# Swapping residues in an antibody Fv against a Demequina lutea transcriptional regulator

The target is a transcriptional regulator from Demequina lutea: MGILTVTHQARRADFTYLRDALGLTAGNLSQHLTVLEDAGLITVEKGYEGKRARTWVQLTRDGKQALRDEIATLKSLIGTIDGA

The starting Fv, numbered sequentially along each chain: VH: QVQLQQSDAELVKPGASVKISCKASGYTFTDFKIHWAKQKPEQGLEWIGYIQPRNGDTKYNEKFKGKATLTADKSSSTAYMQLNSLTSEDSAVYFCKRNGRDHWGQGTTLTVSS VL: DIQMTQSPASLSVSVGETVTITCRASENIGILLAWYQQKQGKSPQLLVYAVSRRMDGVPSRFSGSGSGTQYSLKINSLQSEDFGSYYCQHTNDDNRTFGGGTRLEIK

A model of the two together, with the target as the first chain:
Amino acid sequence: MGILTVTHQARRADFTYLRDALGLTAGNLSQHLTVLEDAGLITVEKGYEGKRARTWVQLTRDGKQALRDEIATLKSLIGTIDGA
Amino acid sequence: QVQLQQSDAELVKPGASVKISCKASGYTFTDFKIHWAKQKPEQGLEWIGYIQPRNGDTKYNEKFKGKATLTADKSSSTAYMQLNSLTSEDSAVYFCKRNGRDHWGQGTTLTVSS
Amino acid sequence: DIQMTQSPASLSVSVGETVTITCRASENIGILLAWYQQKQGKSPQLLVYAVSRRMDGVPSRFSGSGSGTQYSLKINSLQSEDFGSYYCQHTNDDNRTFGGGTRLEIK
């Protein structure tokens, strides 16, 4: 949820930005990105900004759909609670 | 719908080379890595490596360095695995698999026989 | 290189029984562990990824667990369609090592 949301808001997020925004260790983030990439929800692209190596993350079409589905579920749940 | 269509079974002689293809359809080819695996009869699976079609980056299982060469052709949405200096130990079924979700090719049987 | 030691190599069991297949990694692999099922003559199919997350359409009788170096796939109340071969895999980008496999046969 957190990784998909932050990456979606940024359109494309680098590893350091995600780590800092989510308060994760580098190793923990790296494992979660591998899981998300293997699930087809993100793409991971290695490149450079100037001379510095950067790792970029973007949502796939499936990743955007998974995020939309989760948001829709939360909105439905909130609507049910409000009626109580 | 995502499909990975592999080339037909091959019968080849020792010392030859072979190139197995994996044609992708139903998705954006450059968005996902293509992995390859080997399965010998009555044995388990071995991971060979992957290729990222967008930029041609590859990673190999150390066991298969020098044996396998992975390439991709973006214009035909096809990944290839070339196997060199074939021996009977290379006789196996070879699978391609897309990264992301569970999409496998149907397998290509390679028989290396004198 | 990380080694994945899977056990048992084969099992002969009856429909309705509960089975546990184990996979031991030579070092800590965290959440990077998947389980595959393979029917004879078919491509493998992903059942579970990230240790415990079932793929869509996989029945709840399949459950994965573990951490560190010890991982398990449990199959409750086996059905006739569950017989076949099972493989664990370490899903690290640098080395995607499979376990040796477990052949699950009807008794």

Every structure and outcome here is a computed prediction, untested at the bench.

## Light-chain L32Y/T91A

Light-chain Leu32 rests against target Gln31 and Thr34, while light-chain Thr91 grazes target Thr34 and Asp38. Swapping them for tyrosine and alanine is predicted to be deleterious, so the starting design remains the incumbent. The variant cannot be placed reliably on the target. Tyrosine may be too bulky beside this helix, but either swap could be responsible.

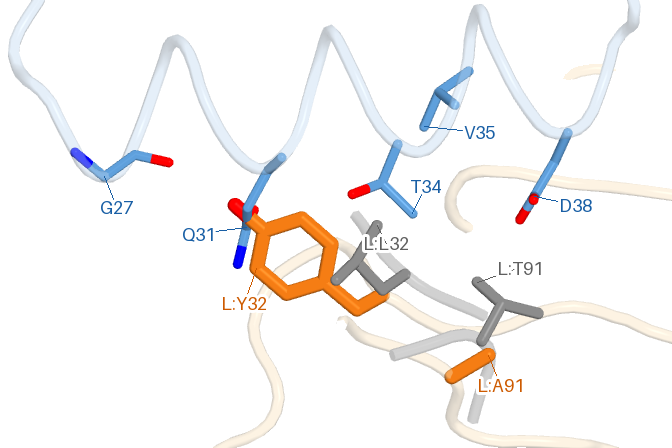
Light-chain L32Y/T91A overlaid on the incumbent's pose, with old side chains gray, new ones orange, and target residues including Gln31, Thr34 and Asp38 blue. Each close-up shows one of several predicted models, with close polar atoms joined by dashes; the description keeps to bonds found in a majority of the models.

## Heavy-chain G100T / light-chain D93E

Heavy-chain Gly100, which shares a backbone-to-backbone hydrogen bond with target Asp38, becomes threonine. Light-chain Asp93, near target Glu37, becomes glutamate. The modelled interface deteriorates, and no dependable pose emerges. Threonine could crowd the backbone contact, while glutamate keeps a negative charge where the target already has one.

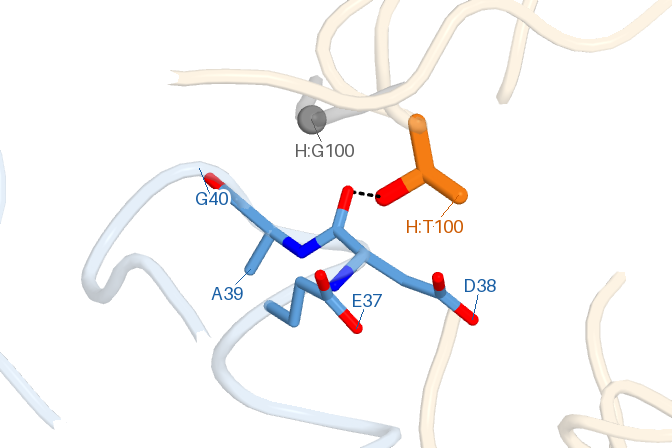
Heavy-chain G100T beside target Glu37, Asp38, Ala39 and Gly40.

## Light-chain D93K

Light-chain Asp93, the CDR-L3 acid near target Glu37, now becomes lysine. This is predicted to be beneficial, and the design becomes the incumbent. The lysine only brushes target Thr34, so the gain probably reflects relief of repulsion. Elsewhere, heavy-chain Asn99 now hydrogen-bonds to the target's Glu37 backbone and rests on its Asp38, and light-chain Tyr49 reaches target Ala39.

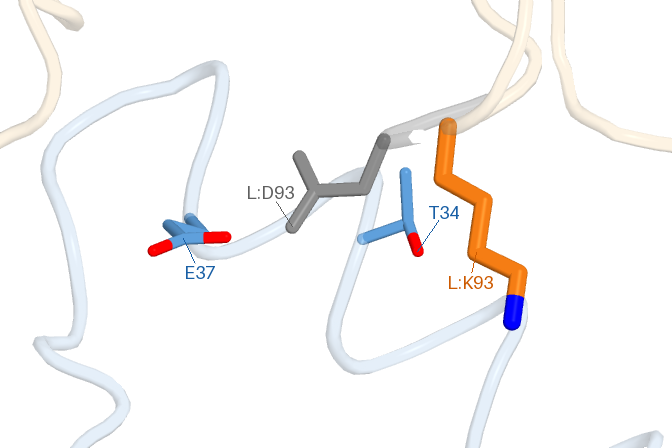
Light-chain D93K with target Thr34 and Glu37.

## Light-chain L32I/Y49R

Isoleucine replaces light-chain Leu32 against target Gln31 and Thr34, and arginine replaces light-chain Tyr49, a framework residue covering target Val35 and Ala39. The modelled interface deteriorates sharply, leaving no trustworthy pose. A charge may suit that nonpolar patch poorly, though the isoleucine could contribute too.

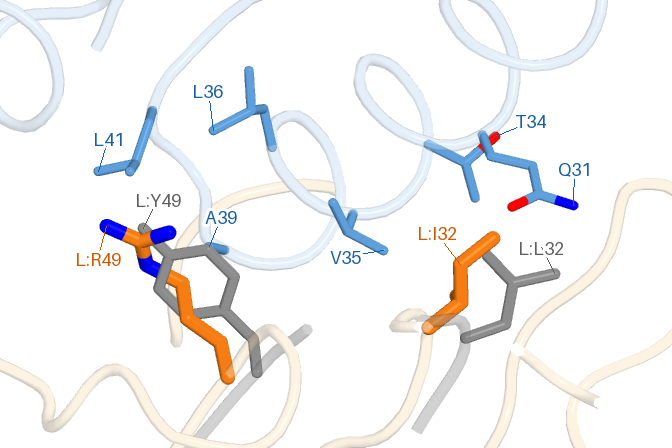
Light-chain L32I/Y49R overlaid on the incumbent's pose, near target Gln31, Thr34, Val35 and Ala39.

## Light-chain R53K/R96D

Two light-chain arginines change: Arg53, lightly touching target Glu70, becomes lysine, and Arg96, salt-bridged to target Asp38, becomes aspartate. The pair is predicted to be strongly deleterious, and the Fv's placement becomes uncertain. The likelier cause is the charge reversal, which would turn attraction to target Asp38 into repulsion.

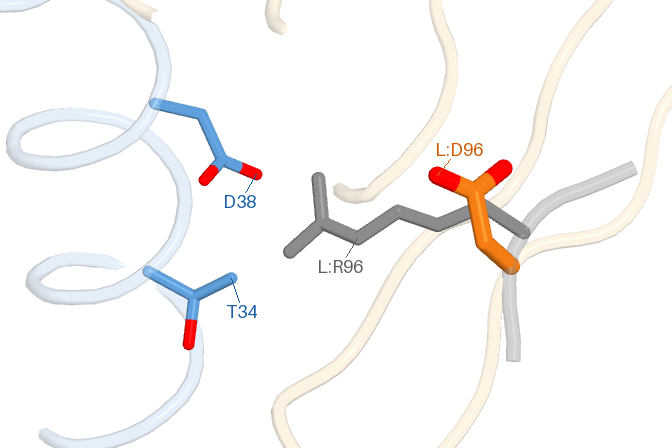
Light-chain R96D with target Thr34 and Asp38.

## Light-chain T91V/D94N

Light-chain Thr91, skimming target Thr34, Val35 and Asp38, becomes valine. Light-chain Asp94, with no lasting contact, becomes asparagine. The modelled interface improves, and both swaps are carried forward. Valine, shaped like threonine but nonpolar, settles against target Asp38, while the asparagine stays clear. Closer packing and less negative charge near an acidic site are both plausible reasons.

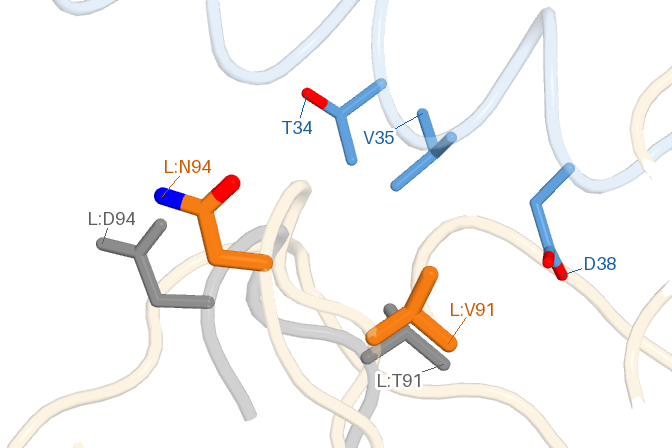
Light-chain T91V/D94N with target Thr34, Val35 and Asp38.

## Heavy-chain N55S / light-chain D56A

Serine replaces heavy-chain Asn55, which has no regular target partner, and alanine replaces light-chain Asp56, a CDR-L2 residue close to target Asp69. Together they are predicted to be beneficial and join the incumbent. Neither new residue makes a lasting contact. Removing repulsion between two acids could explain the gain, although the swaps are not tested apart.

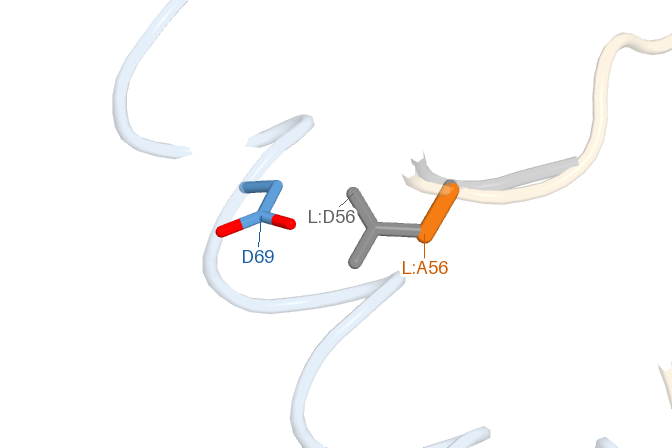
Light-chain D56A with target Asp69.

## Heavy-chain G100V

Heavy-chain Gly100, bonded to the backbone of target Asp38, alone changes to valine. The swap is predicted to be highly deleterious, with no convincing pose. Glycine has no side chain and allows unusual backbone angles, and CDR-H3 probably needs one or both properties to approach the helix end so closely.

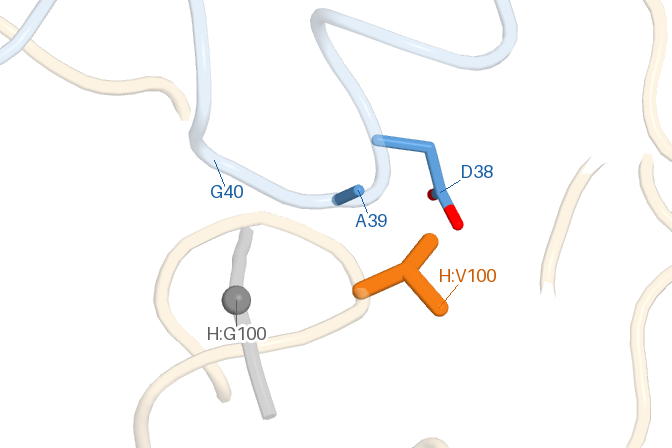
Heavy-chain G100V overlaid on the incumbent's pose, beside target Asp38, Ala39 and Gly40.

## Light-chain Y49T

Light-chain Tyr49, now lying against target Ala39 and Leu41, becomes threonine. The prediction is neutral, and the incumbent keeps tyrosine. Threonine retains the contact with target Ala39 and hydrogen-bonds to the backbone of target Val35, perhaps offsetting the lost packing. An aromatic ring appears optional here.

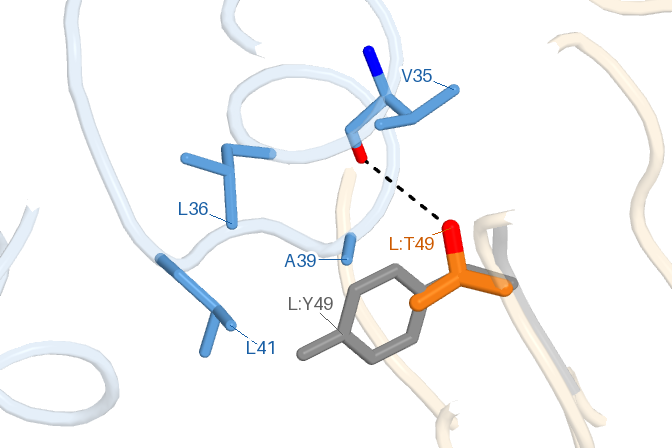
Light-chain Y49T with target Val35, Leu36, Ala39 and Leu41.

## Heavy-chain G100Q / light-chain I31V

Glutamine replaces heavy-chain Gly100 at target Asp38, and valine shortens light-chain Ile31, which leans on target Gln31 and His32. The modelled interface deteriorates greatly, and no pose is reliable. Losing glycine may be explanation enough, so this design says little about the valine.

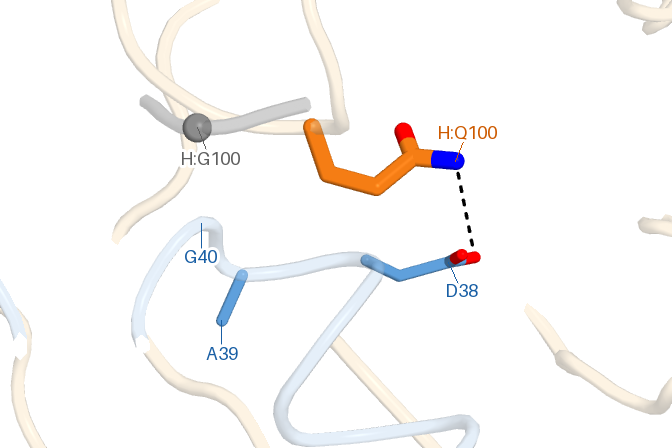
Heavy-chain G100Q with target Asp38, Ala39 and Gly40.

## Heavy-chain G100Y / light-chain R96W

Two partners of target Asp38 become aromatic: heavy-chain Gly100, which meets its backbone, and light-chain Arg96, which pairs with its charge. This is predicted to be severely deleterious. The Fv finds no assured position, plausibly because large rings crowd the site while the salt bridge is removed.

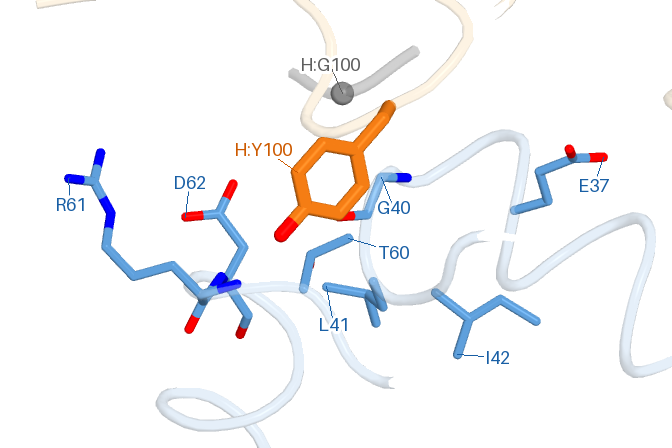
Heavy-chain G100Y overlaid on the incumbent's pose, with target residues including Glu37, Gly40, Leu41 and Thr60.

## Heavy-chain F32Y / light-chain L32V

Heavy-chain Phe32, against target Thr43 and Thr60, gains a hydroxyl, and light-chain Leu32, against target Gln31 and Thr34, shrinks to valine. The modelled interface deteriorates. Tyrosine keeps the same partners, but valine trades target Thr34 for Val35. Light-chain Val91 loses its packing with target Asp38, although heavy-chain Lys33 gains some with target Glu37. The shifts suggest that the new valine disturbs the light chain's fit, without clearing tyrosine of blame.

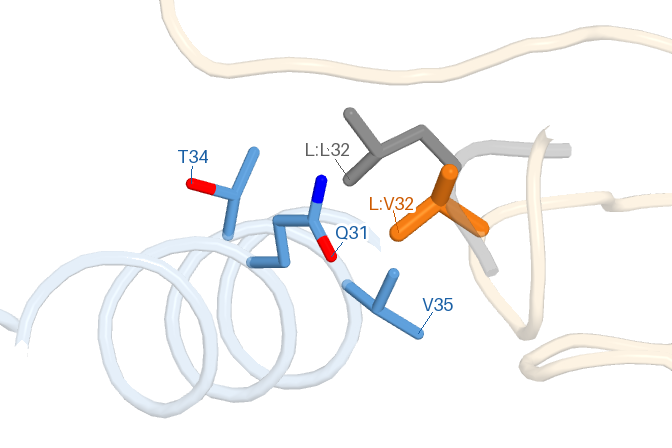
Light-chain L32V with target Gln31, Thr34 and Val35.

## Heavy-chain R54S / light-chain L32I

Heavy-chain Arg54, by now only grazing target Glu45, becomes serine, and light-chain Leu32, on target Gln31 and Thr34, becomes isoleucine. The combination is predicted to be deleterious. Serine has no steady partner, and isoleucine shifts from target Thr34 to Val35. Despite gains elsewhere, light-chain Ile31, Ala50 and Val91 all lose packing. Isoleucine and valine both branch next to the backbone, a shape that may fit badly here, but the lost arginine could also matter.

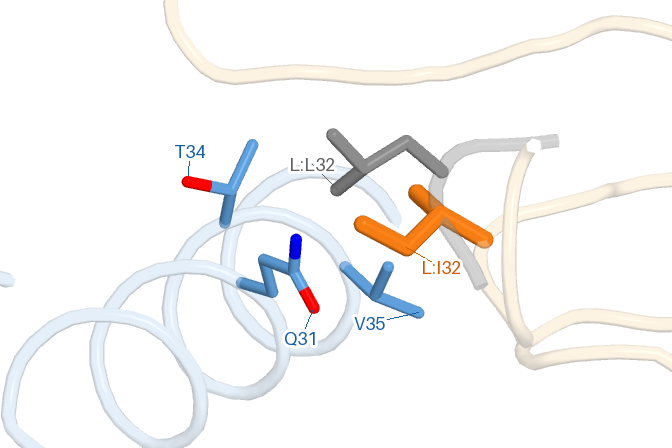
Light-chain L32I with target Gln31, Thr34 and Val35.

## Heavy-chain D31T / light-chain N92D

Threonine replaces heavy-chain Asp31, just touching target Thr43, and aspartate replaces light-chain Asn92, just touching target Thr34. The modelled interface fares about the same, so neither swap is kept. Both contacts stay marginal, and heavy-chain Phe32 slips off target Thr43. These positions may be tolerant, or the effects may cancel.

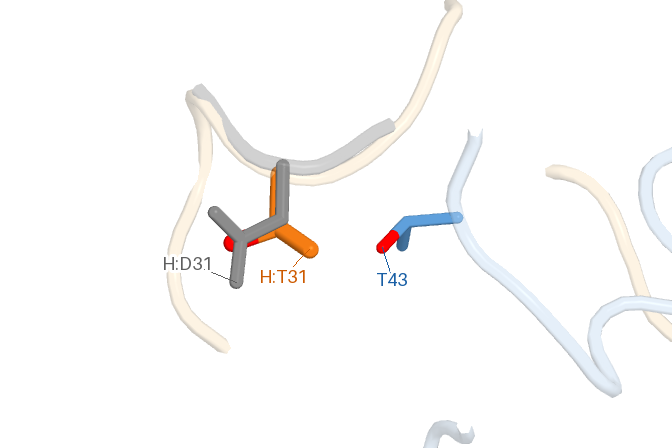
Heavy-chain D31T with target Thr43.

## Light-chain L32Q

Light-chain Leu32, against target Gln31 and Thr34, becomes glutamine. The swap is predicted to be neutral, and leucine stays. Glutamine holds on to target Gln31, light-chain Val91 takes over from light-chain Ala50 against target Val35, and heavy-chain Lys33 adds packing with target Glu37. Polarity therefore seems acceptable, perhaps because glutamine, like leucine, is unbranched next to the backbone.

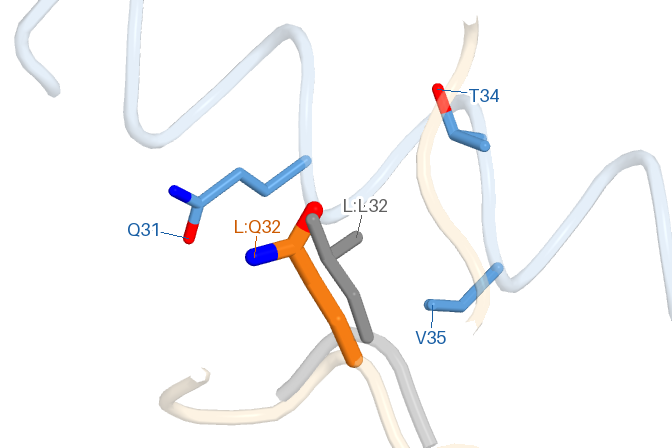
Light-chain L32Q with target Gln31, Thr34 and Val35.

## Light-chain L32D/R53M

Aspartate replaces light-chain Leu32 at target Gln31 and Thr34, and methionine replaces light-chain Arg53, now salt-bridged to target Glu70. The modelled interface deteriorates. Aspartate hydrogen-bonds to target His32 and meets target Val35, while methionine hardly reaches target Glu70. Light-chain Tyr49 and heavy-chain Lys33 gain packing, but light-chain Ile31, Ala50 and Val91 lose it. The new contacts apparently cannot repay those losses and the missing salt bridge.

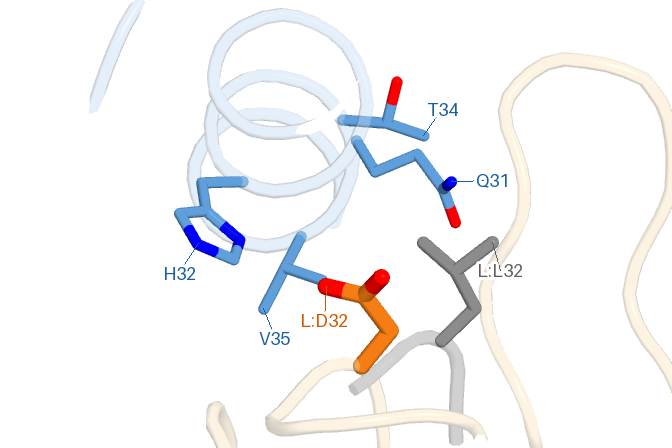
Light-chain L32D with target Gln31, His32, Thr34 and Val35.

## Light-chain R96F

Light-chain Arg96, the salt-bridge partner of target Asp38, alone becomes phenylalanine. This is predicted to be deleterious, and the incumbent stands. The ring only skims the aspartate, suggesting that bulk cannot substitute for positive charge.

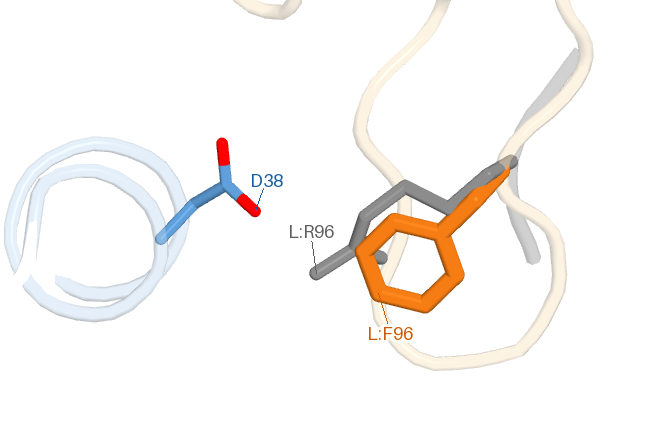
Light-chain R96F with target Asp38.

## Heavy-chain N55S with light-chain D56A/T91V/D93K/D94N

The best design overall combines these swaps: VH: QVQLQQSDAELVKPGASVKISCKASGYTFTDFKIHWAKQKPEQGLEWIGYIQPRSGDTKYNEKFKGKATLTADKSSSTAYMQLNSLTSEDSAVYFCKRNGRDHWGQGTTLTVSS VL: DIQMTQSPASLSVSVGETVTITCRASENIGILLAWYQQKQGKSPQLLVYAVSRRMAGVPSRFSGSGSGTQYSLKINSLQSEDFGSYYCQHVNKNNRTFGGGTRLEIK

Its modelled interface is greatly improved over the start, though predicted with only moderate confidence.

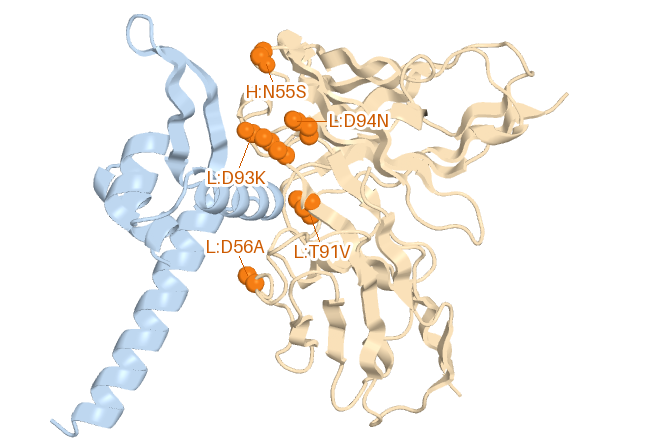
The final complex, with the target pale blue, the Fv pale orange and the swapped side chains as orange spheres.

## What the predictions favor

The predictions favor an interface centred on the acidic end of a target helix. Heavy-chain Lys33 pairs with target Glu37 and light-chain Arg96 with target Asp38, while heavy-chain Asn99 and Gly100 hold the target's backbone. The glycine and arginine have the firmest support, since replacing either alone is predicted to be deleterious.

Around them, light-chain Ile31, Leu32, Leu46, Tyr49, Ala50, Met55 and Val91 supply mostly nonpolar packing along the helix. Heavy-chain Phe32 covers target Thr43 and Thr60, and light-chain Arg53 pairs with target Glu70. The light chain tolerates glutamine at 32 and threonine at 49, whereas designs with valine, isoleucine, tyrosine or aspartate at 32, or arginine at 49, fare worse, always alongside another swap.

The predictions also favor avoiding binder acids near target acids, most clearly at light-chain 93 and possibly at light-chain 56. Light-chain Lys93 ends up near target Lys46, so shedding the negative charge may matter more than adding a positive one.